# Mutating a nanobody against a Burkholderiales acetaldehyde dehydrogenase

The target was a protein from Burkholderiales annotated as an acetaldehyde dehydrogenase, possibly a single domain of it.

Target sequence: MTSTREAVVATPHALRVIGELQQRHGALMFYQSHGCCDGSTPMCFVQGEMGLNASDVLLGQIGGVPFYASEAQAEYLQATQLVIDVGQGSLGTFSLEDADGLHFKALSRLWPEPEALPEAQPPRG

The binder was a 120-residue nanobody (VHH).

Starting sequence: QVKLQQSGGGLVQPGGSLRLSCAASESLSGLKKWGWYRQAPGNQRELVATILSTDVTKYADSVKGRFTISRDNAKNTVYLQMNNLEPGDTAVYYCNLRVLDPGFNEYEYWGQGTQVTVSS

Folding the sequences together gives this model.
């Protein structure tokens, strides 16, 4: 039996907001650009509104929505799990939730129970 | 080299209406966020309204129900319809365009400003 770590996860509140955005806008995508610490802001767009670079990495899915990151951000996150939550207040970004007076936010944490097993999944960037 | 060319504005009596226009000199690729800001003498520039490429809008509380932001993609133009104008709406109005390209570089452009004066 093989266990798989999720590189990105979402809080229950973030999952609810994602579901509401999916109902309003259809298929979505997330993108997080390179940044240090927890200061980076993940952004949510309609799928296809933003092109991806060939070097961008699919980190995983949250709420059924693909979550992409820059190659640099993916390398930074290899030892941690990215947790997506929602804060109150508009940050004035291009992210879809901004119009609802909300903002997605990211927190990196150490893997809760890291386990070294044979890898069957594609390599991460 | 992108220029935002504003038009409209002028002097109007209280209760009157004006429509401001702002056109970009070329079509820009990427996700766009148009905005209108205003600045009265001695005050900080304040947000009036924004509109995203997806037609999601946001308004300052002081203008809700009186002002309407809209856009025409074919003309690369944003509009601000201002109804029931009050003397407190007197200001220089600036249009703003923010663009997010696929590389996540952000670009910001400002129009030259147009005076709106509401006076009896």
């Amino acid at each position: 039996m093989t266990s798989t770590r999720e590189a990105v996860v979402a809080t229950p509140h973030a999952l609810r907001v994602i579901g509401e955005l999916q109902q309003r806008h259809g298929a979505l995508m997330f993108y997080q650009s390179h940044g240090c610490c927890d200061g980076s802001t993940p952004m949510c767009f309609v799928q296809g509104e933003m092109g991806l670079n060939a070097s961008d990495v699919l980190l995983g899915q949250i709420g059924g929505v693909p979550f992409y990151a820059s190659e640099a951000q993916a390398e930074y996150l290899q030892a941690t799990q990215l947790v997506i939550d929602v804060g109150q207040g508009s940050l004035g970004t291009f992210s879809l939730e901004d119009a609802d007076g909300l903002h997605f936010k990211a927190l990196s944490r150490l893997w809760p129970e890291p386990e070294a097993l044979p890898e069957a999944q594609p390599p991460r960037g | 080299q992108v220029k935002l060319q504003q038009s409209g504005g002028g002097l109007v009596q209280p209760g009157g209406s004006l429509r401001l226009s702002c056109a970009a000199s070329e079509s820009l690729s990427g996700l766009k966020k148009w905005g209108w800001y205003r600045q009265a003498p001695g005050n900080q520039r304040e947000l009036v309204a924004t509109i995203l490429s997806t037609d999601v809008t946001k308004y300052a509380d002081s203008v809700k129900g009186r002002f309407t932001i809209s856009r025409d993609n074919a003309k690369n133009t944003v509009y601000l319809q201002m109804n029931n104008l009050e003397p407190g709406d007197t200001a220089v109005y600036y249009c703003n365009l923010r663009v997010l390209d696929p590389g996540f570089n952000e670009y910001e452009y400002w129009g030259q400003g147009t005076q709106v004066t509401v006076s009896s």

The site on the target combined strand residues (Y31, M43, F45, V46), loops (S33, E49 to N53, G92 to S95) and helical residues (H25, L96, D98, A99). Numbering is sequential along each chain and follows no antibody scheme.

All structures and binding effects here were computed, and none was measured. Each variant was built from, and compared with, the best design so far, called the reference. Mutations always refer to the binder.

## 1. L31A/R98K/P102M

L31 in CDR1 lay against the target's F45, M50 and F94. In CDR3, R98 hydrogen-bonded to the backbone of target G92 and leaned on F94, while P102 grazed target M50 and G51.

The predicted effect of these mutations was weaker binding, so the starting design remained the reference. The variant could not be placed reliably. Alanine offers less hydrophobic surface and lysine lacks arginine's flat guanidinium group, so either could have mattered.

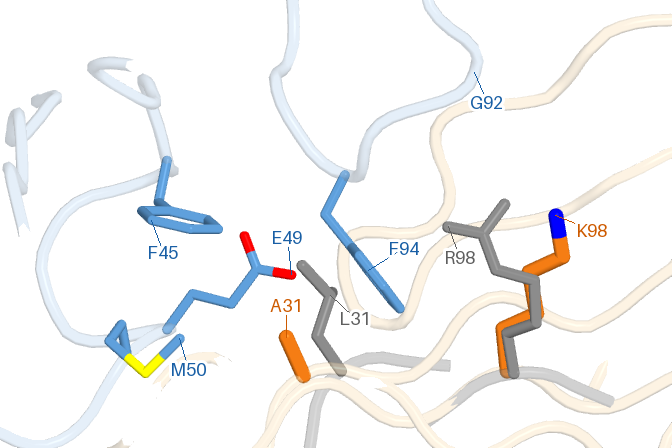
L31A and R98K near target F45, M50, G92 and F94, with old side chains gray, new ones orange and target residues blue. Throughout, dashed lines are the polar contacts of just the one model drawn; the text counts only contacts that most of the models share.

## 2. K32I/L100V

K32 in CDR1 only brushed the target's F94, whereas L100 in CDR3 nestled against F45, M50 and F94.

This variant was a drop, predicted to bind far worse, and had no trustworthy binding geometry. Valine may be too short to reach across that hydrophobic patch, though K32I could share the blame.

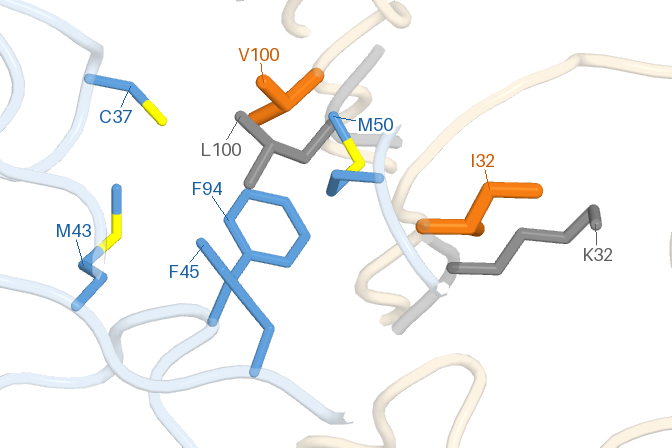
L100V and K32I with target M43, F45, M50 and F94.

## 3. T54A

T54 in CDR2 made only a glancing contact with the target's E49.

With T54A, the complex was expected to form more readily, and this became the reference. Alanine kept the same faint contact, so the contacts don't explain the gain.

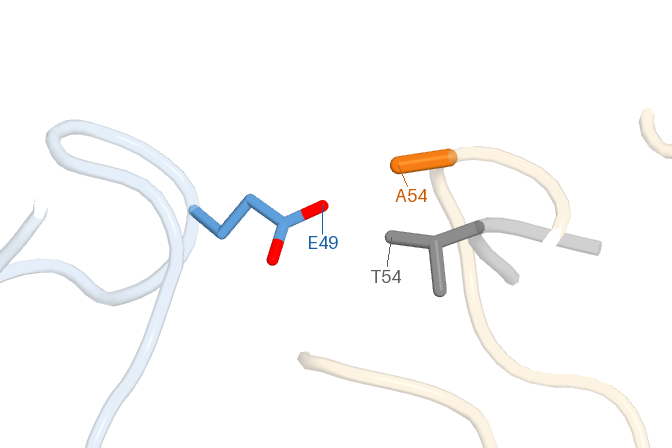
T54A beside target E49.

## 4. P102M

P102 in CDR3 skimmed the target's M50, G51 and N53.

Predicted affinity after P102M was essentially unchanged, and proline stayed. Methionine settled against target G51, L52 and N53, but the closer contact perhaps only offset the loss of proline's rigidity. This also hinted that the other mutations caused the loss in variant 1.

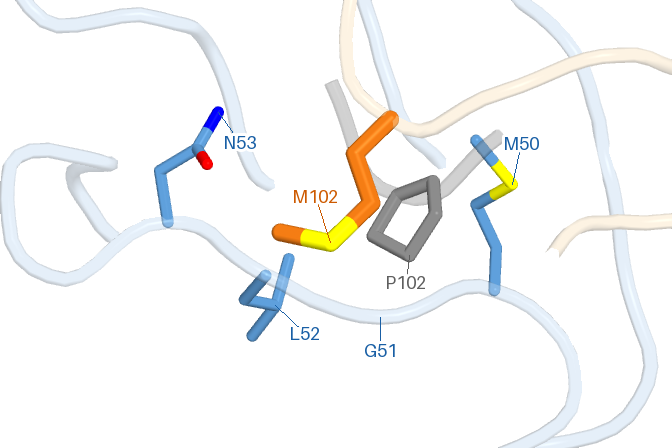
P102M along target M50, G51, L52 and N53.

## 5. L100I

L100 sat against the target's F45, M50 and F94.

Owing to L100I, the modelled complex weakened, so leucine was retained. Isoleucine held on to M50 and F94 but lost F45. Branching closer to the backbone changes the side chain's shape, which probably left part of the patch uncovered in this background.

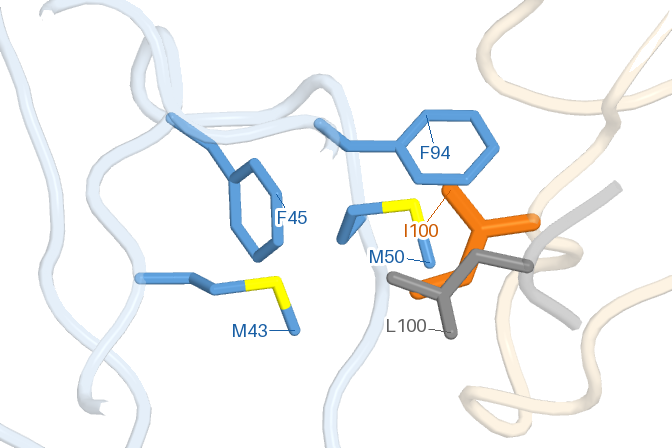
L100I with target M43, F45, M50 and F94.

## 6. K33Y

K33 in CDR1 hydrogen-bonded to the backbone of target G92 and T93, rested on F94 and formed a salt bridge with D98.

Given K33Y, predicted binding dropped sharply, and the mutation was discarded. No convincing complex emerged. Lysine's flexible chain carries a positive group that can serve backbone carbonyls and a carboxylate together, and a neutral, bulky tyrosine presumably could not replace it.

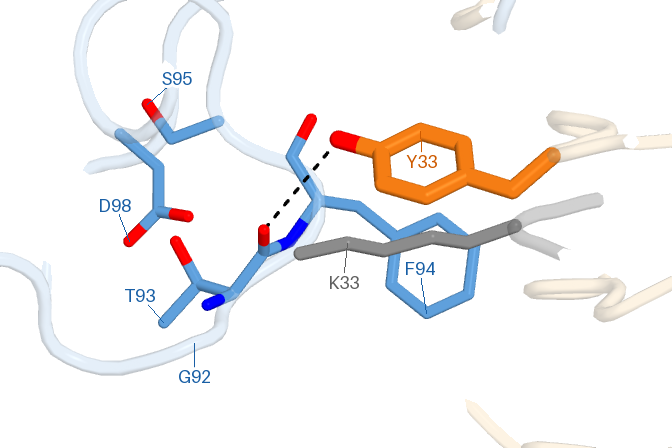
K33Y facing target G92, T93, F94 and D98.

## 7. S53R/R98D/L100P

S53 in CDR2 lightly touched the target's E49. Binder R98 engaged target G92 and F94, and L100 covered F45, M50 and F94.

The expected effect was much weaker binding, so the reference stood. The binder's position was too uncertain to read contacts from. Aspartate reverses the charge at position 98 and cannot donate arginine's hydrogen bond, while proline constrains the CDR3 backbone. Both are plausible culprits, but no mutation was isolated.

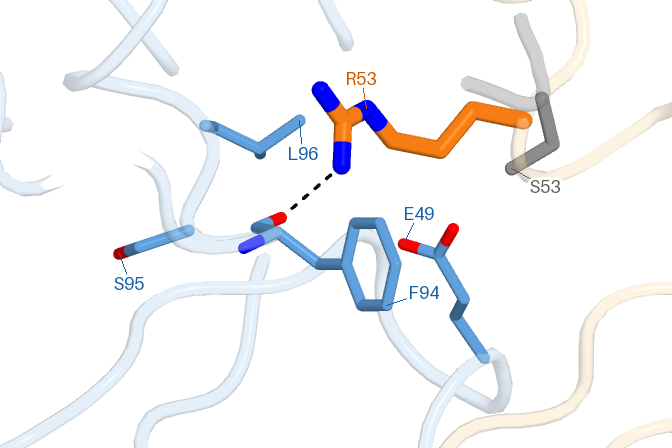
S53R with target E49, F94, S95 and L96.

## 8. L52V/S53T/F104V

In CDR2, L52 pressed against the target's F94 and S53 grazed E49. F104 in CDR3 lay across target Y31, F45 and M50.

This variant was another drop, with binding predicted to be worse. T53 gained a hydrogen bond to target E49, but V52 largely withdrew from F94, and V104 shifted to target S33 and G35. The new bond apparently did not make up for the other changes.

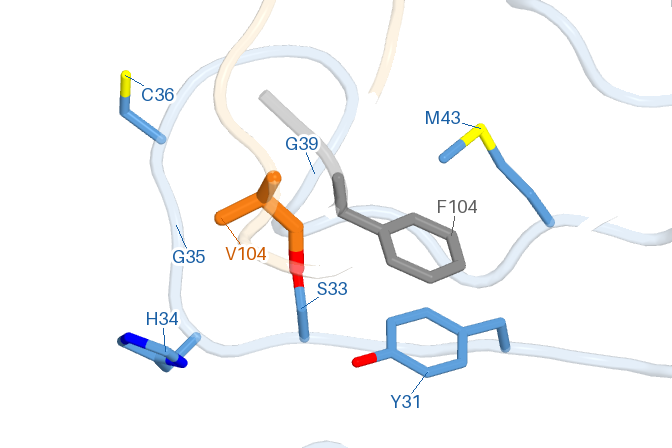
F104V with target Y31, S33, G35 and M43.

## 9. L31Y/K58Q/L100I

In the current reference, L31 contacted the target's F45, E49 and F94. K58 in CDR2 hydrogen-bonded to target S90, and L100 met F45, M50 and F94.

With these mutations, the complex was expected to form more readily, and all three were carried forward. Binder Y31 kept leucine's partners, Q58 sat loosely near target S90, D98 and A99, and I100 again lost F45. The backbone of P102 gained a hydrogen bond to target N53.

Since L100I had hurt on its own, the benefit probably came from the other mutations or from the combination. A tyrosine ring could suit the target's nearby phenylalanines, although L31Y was not tested alone.

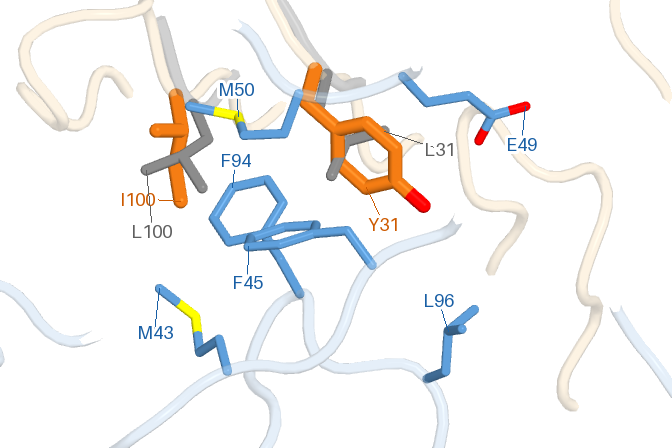
L31Y and L100I with target F45, E49, M50 and F94.

## 10. Y31L/A54S

Binder Y31 lay against the target's F45, E49 and F94, while A54 had faint contacts with V46, E49 and L96.

Computed affinity after Y31L/A54S was greatly reduced, and neither mutation was kept. Yet L31 retained tyrosine's partners and added target M50, and S54 made a backbone hydrogen bond to E49. The contacts don't account for the loss. It fits a preference for tyrosine at 31, alanine over hydroxyl-bearing residues at 54, or both.

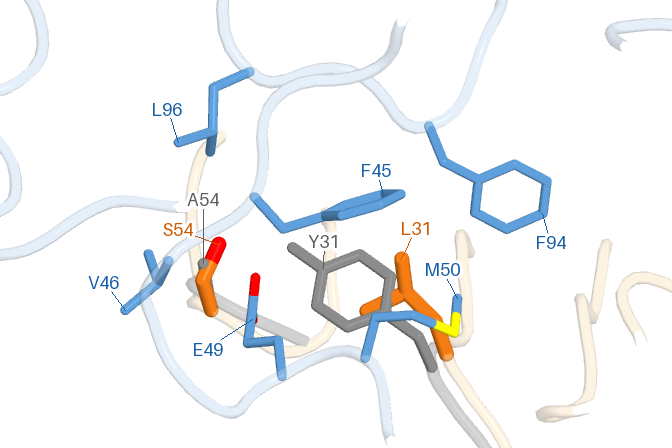
Y31L and A54S with target F45, V46, E49, M50 and F94.

## 11. R98I

R98 still hydrogen-bonded to the target's G92 backbone and leaned on F94.

Owing to R98I, the predicted complex weakened severely, so arginine stayed. No dependable arrangement was found. Isoleucine is hydrophobic but has neither arginine's reach nor its hydrogen-bond donors. Lysine and aspartate had also appeared here in losing variants, suggesting that arginine itself suits this spot.

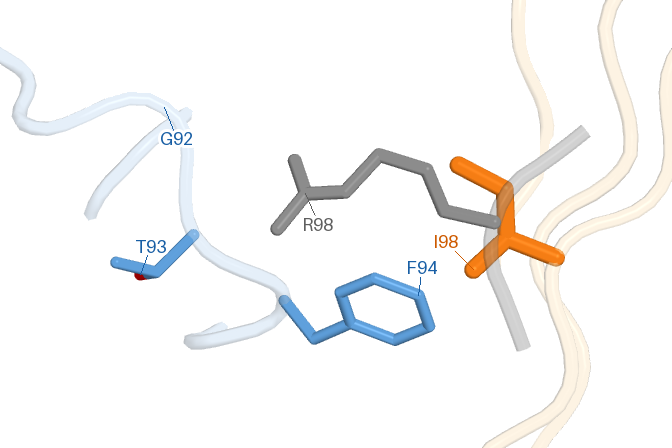
R98I near target G92, T93 and F94.

## 12. Y31M/T57V

Binder Y31 contacted the target's F45, E49 and F94, and T57 in CDR2 just reached A99.

Given this pair, predicted binding fell steeply, leaving the reference unchanged and the variant's placement unresolved. Flexible methionine may substitute poorly for an aromatic ring, but T57V also removed a hydroxyl, so the cause was not settled.

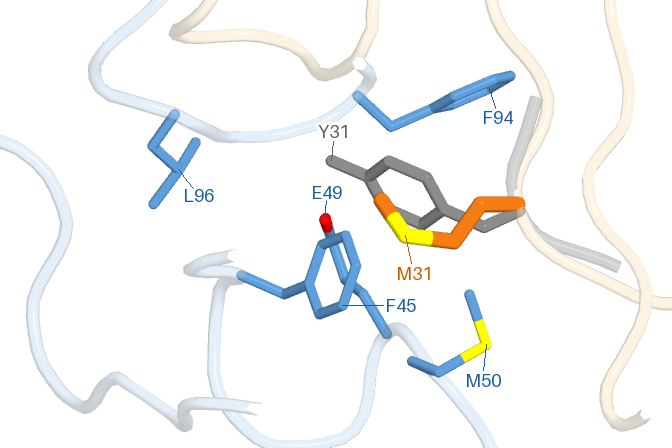
Y31M with target F45, E49, M50 and F94.

## 13. S53V

S53 sat at the edge of the interface, in slight contact with the target's E49.

The predicted effect of S53V was weaker binding, and serine was kept. V53 pressed against E49, Q58 gained contact with target A99, and binder E106 no longer sat close to the like-charged target D38. Those last changes look helpful, so the cost may have come from crowding a carboxylate with a branched side chain. That would also fit the threonine in variant 8.

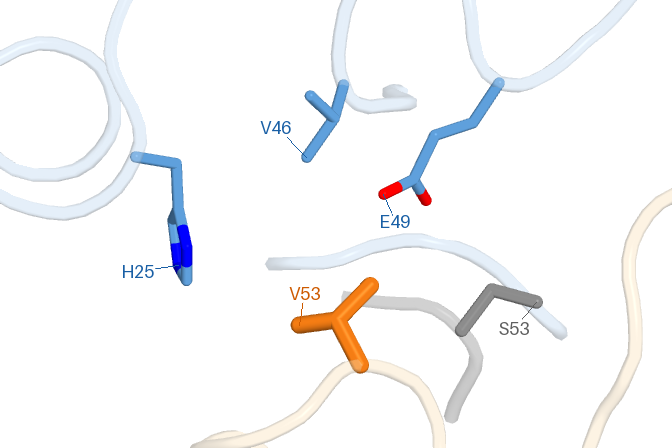
S53V near target H25, V46 and E49, with the old binder laid onto the new pose.

## 14. G103V

G103 in CDR3 only brushed the target's N53.

The G103V variant was a drop, expected to bind worse. Valine found no stable partner, although binder V56 gained contact with target L96. Glycine permits backbone angles that valine disfavors, so the loop may have needed that freedom.

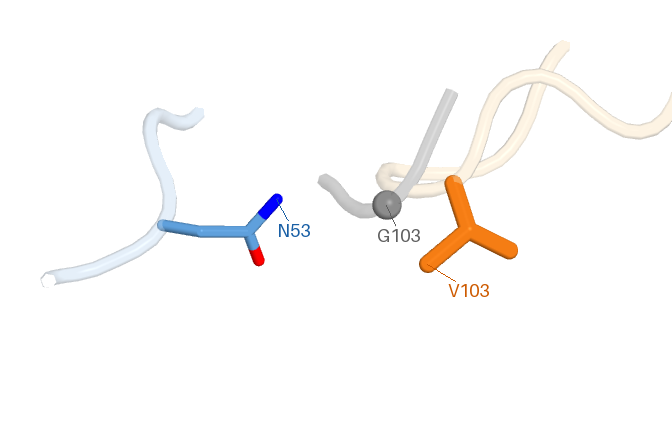
G103V near target N53.

## 15. P102R/E106Y

P102 rested on the target's G51, and its backbone hydrogen-bonded to N53. E106 in CDR3 lay near target D38, another negative charge.

With P102R/E106Y, the complex was predicted to form far less readily, and both mutations were rejected. There was no credible pose to inspect. Any relief from charge repulsion may have been outweighed by placing two large side chains in CDR3.

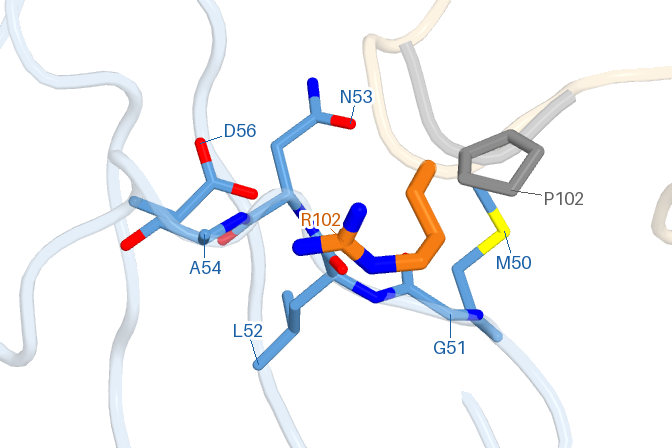
P102R near target G51, L52, N53 and D56, with the variant laid onto the earlier design's pose.

## 16. L28I/F104G

L28 in CDR1 had no lasting contact with the target. F104 spread over target Y31, S33, M43, F45 and M50.

Predicted affinity after L28I/F104G improved, making this the new reference. I28 stayed out of contact, and G104 merely skimmed target Y31 and S33. Elsewhere, Q58 hydrogen-bonded to target D98 and settled against A99, E106 lost its proximity to D38, and P102 lost its hydrogen bond to N53.

Glycine may have let CDR3 relax and the binder seat differently, a freedom valine would not have offered in variant 8. Neither mutation was tested alone, however.

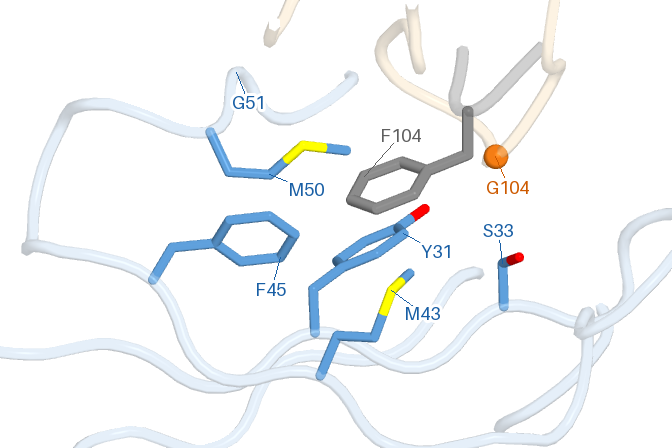
F104G with target Y31, S33, M43, F45 and M50.

## What this target wants from a binder

The best design overall was variant 16, carrying L28I/L31Y/T54A/K58Q/L100I/F104G. It was predicted to bind far better than the start, with moderate confidence in its interface.

Final sequence: QVKLQQSGGGLVQPGGSLRLSCAASESISGYKKWGWYRQAPGNQRELVATILSADVTQYADSVKGRFTISRDNAKNTVYLQMNNLEPGDTAVYYCNLRVIDPGGNEYEYWGQGTQVTVSS

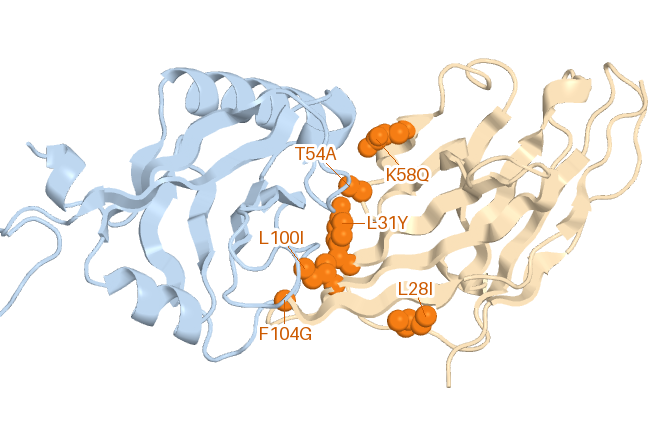
The final complex, with the target pale blue, the binder pale orange and side chains that differ from the start as orange spheres.

The predictions favored surrounding the target's F94, which contacted binder Y31, K33, L52, R98, I100 and E106. The clearest requirements were lysine at 33, for the target's G92/T93 backbone and D98, and arginine at 98, for the G92 backbone.

Over the target's F45/M50/F94 patch, they favored tyrosine at 31 and leucine or isoleucine at 100, though isoleucine succeeded only in combination. At the edges, Q58 met target D98 and A99, and either proline or methionine at 102 could lie along target G51 and L52.

Small residues were preferred at 53 and 54, beside target E49, as was glycine at 103. A large ring at 104 appeared dispensable. The predictions argued against replacing binder K33 or R98, putting branched side chains at 53 or 103, and assuming that an extra contact means tighter predicted binding.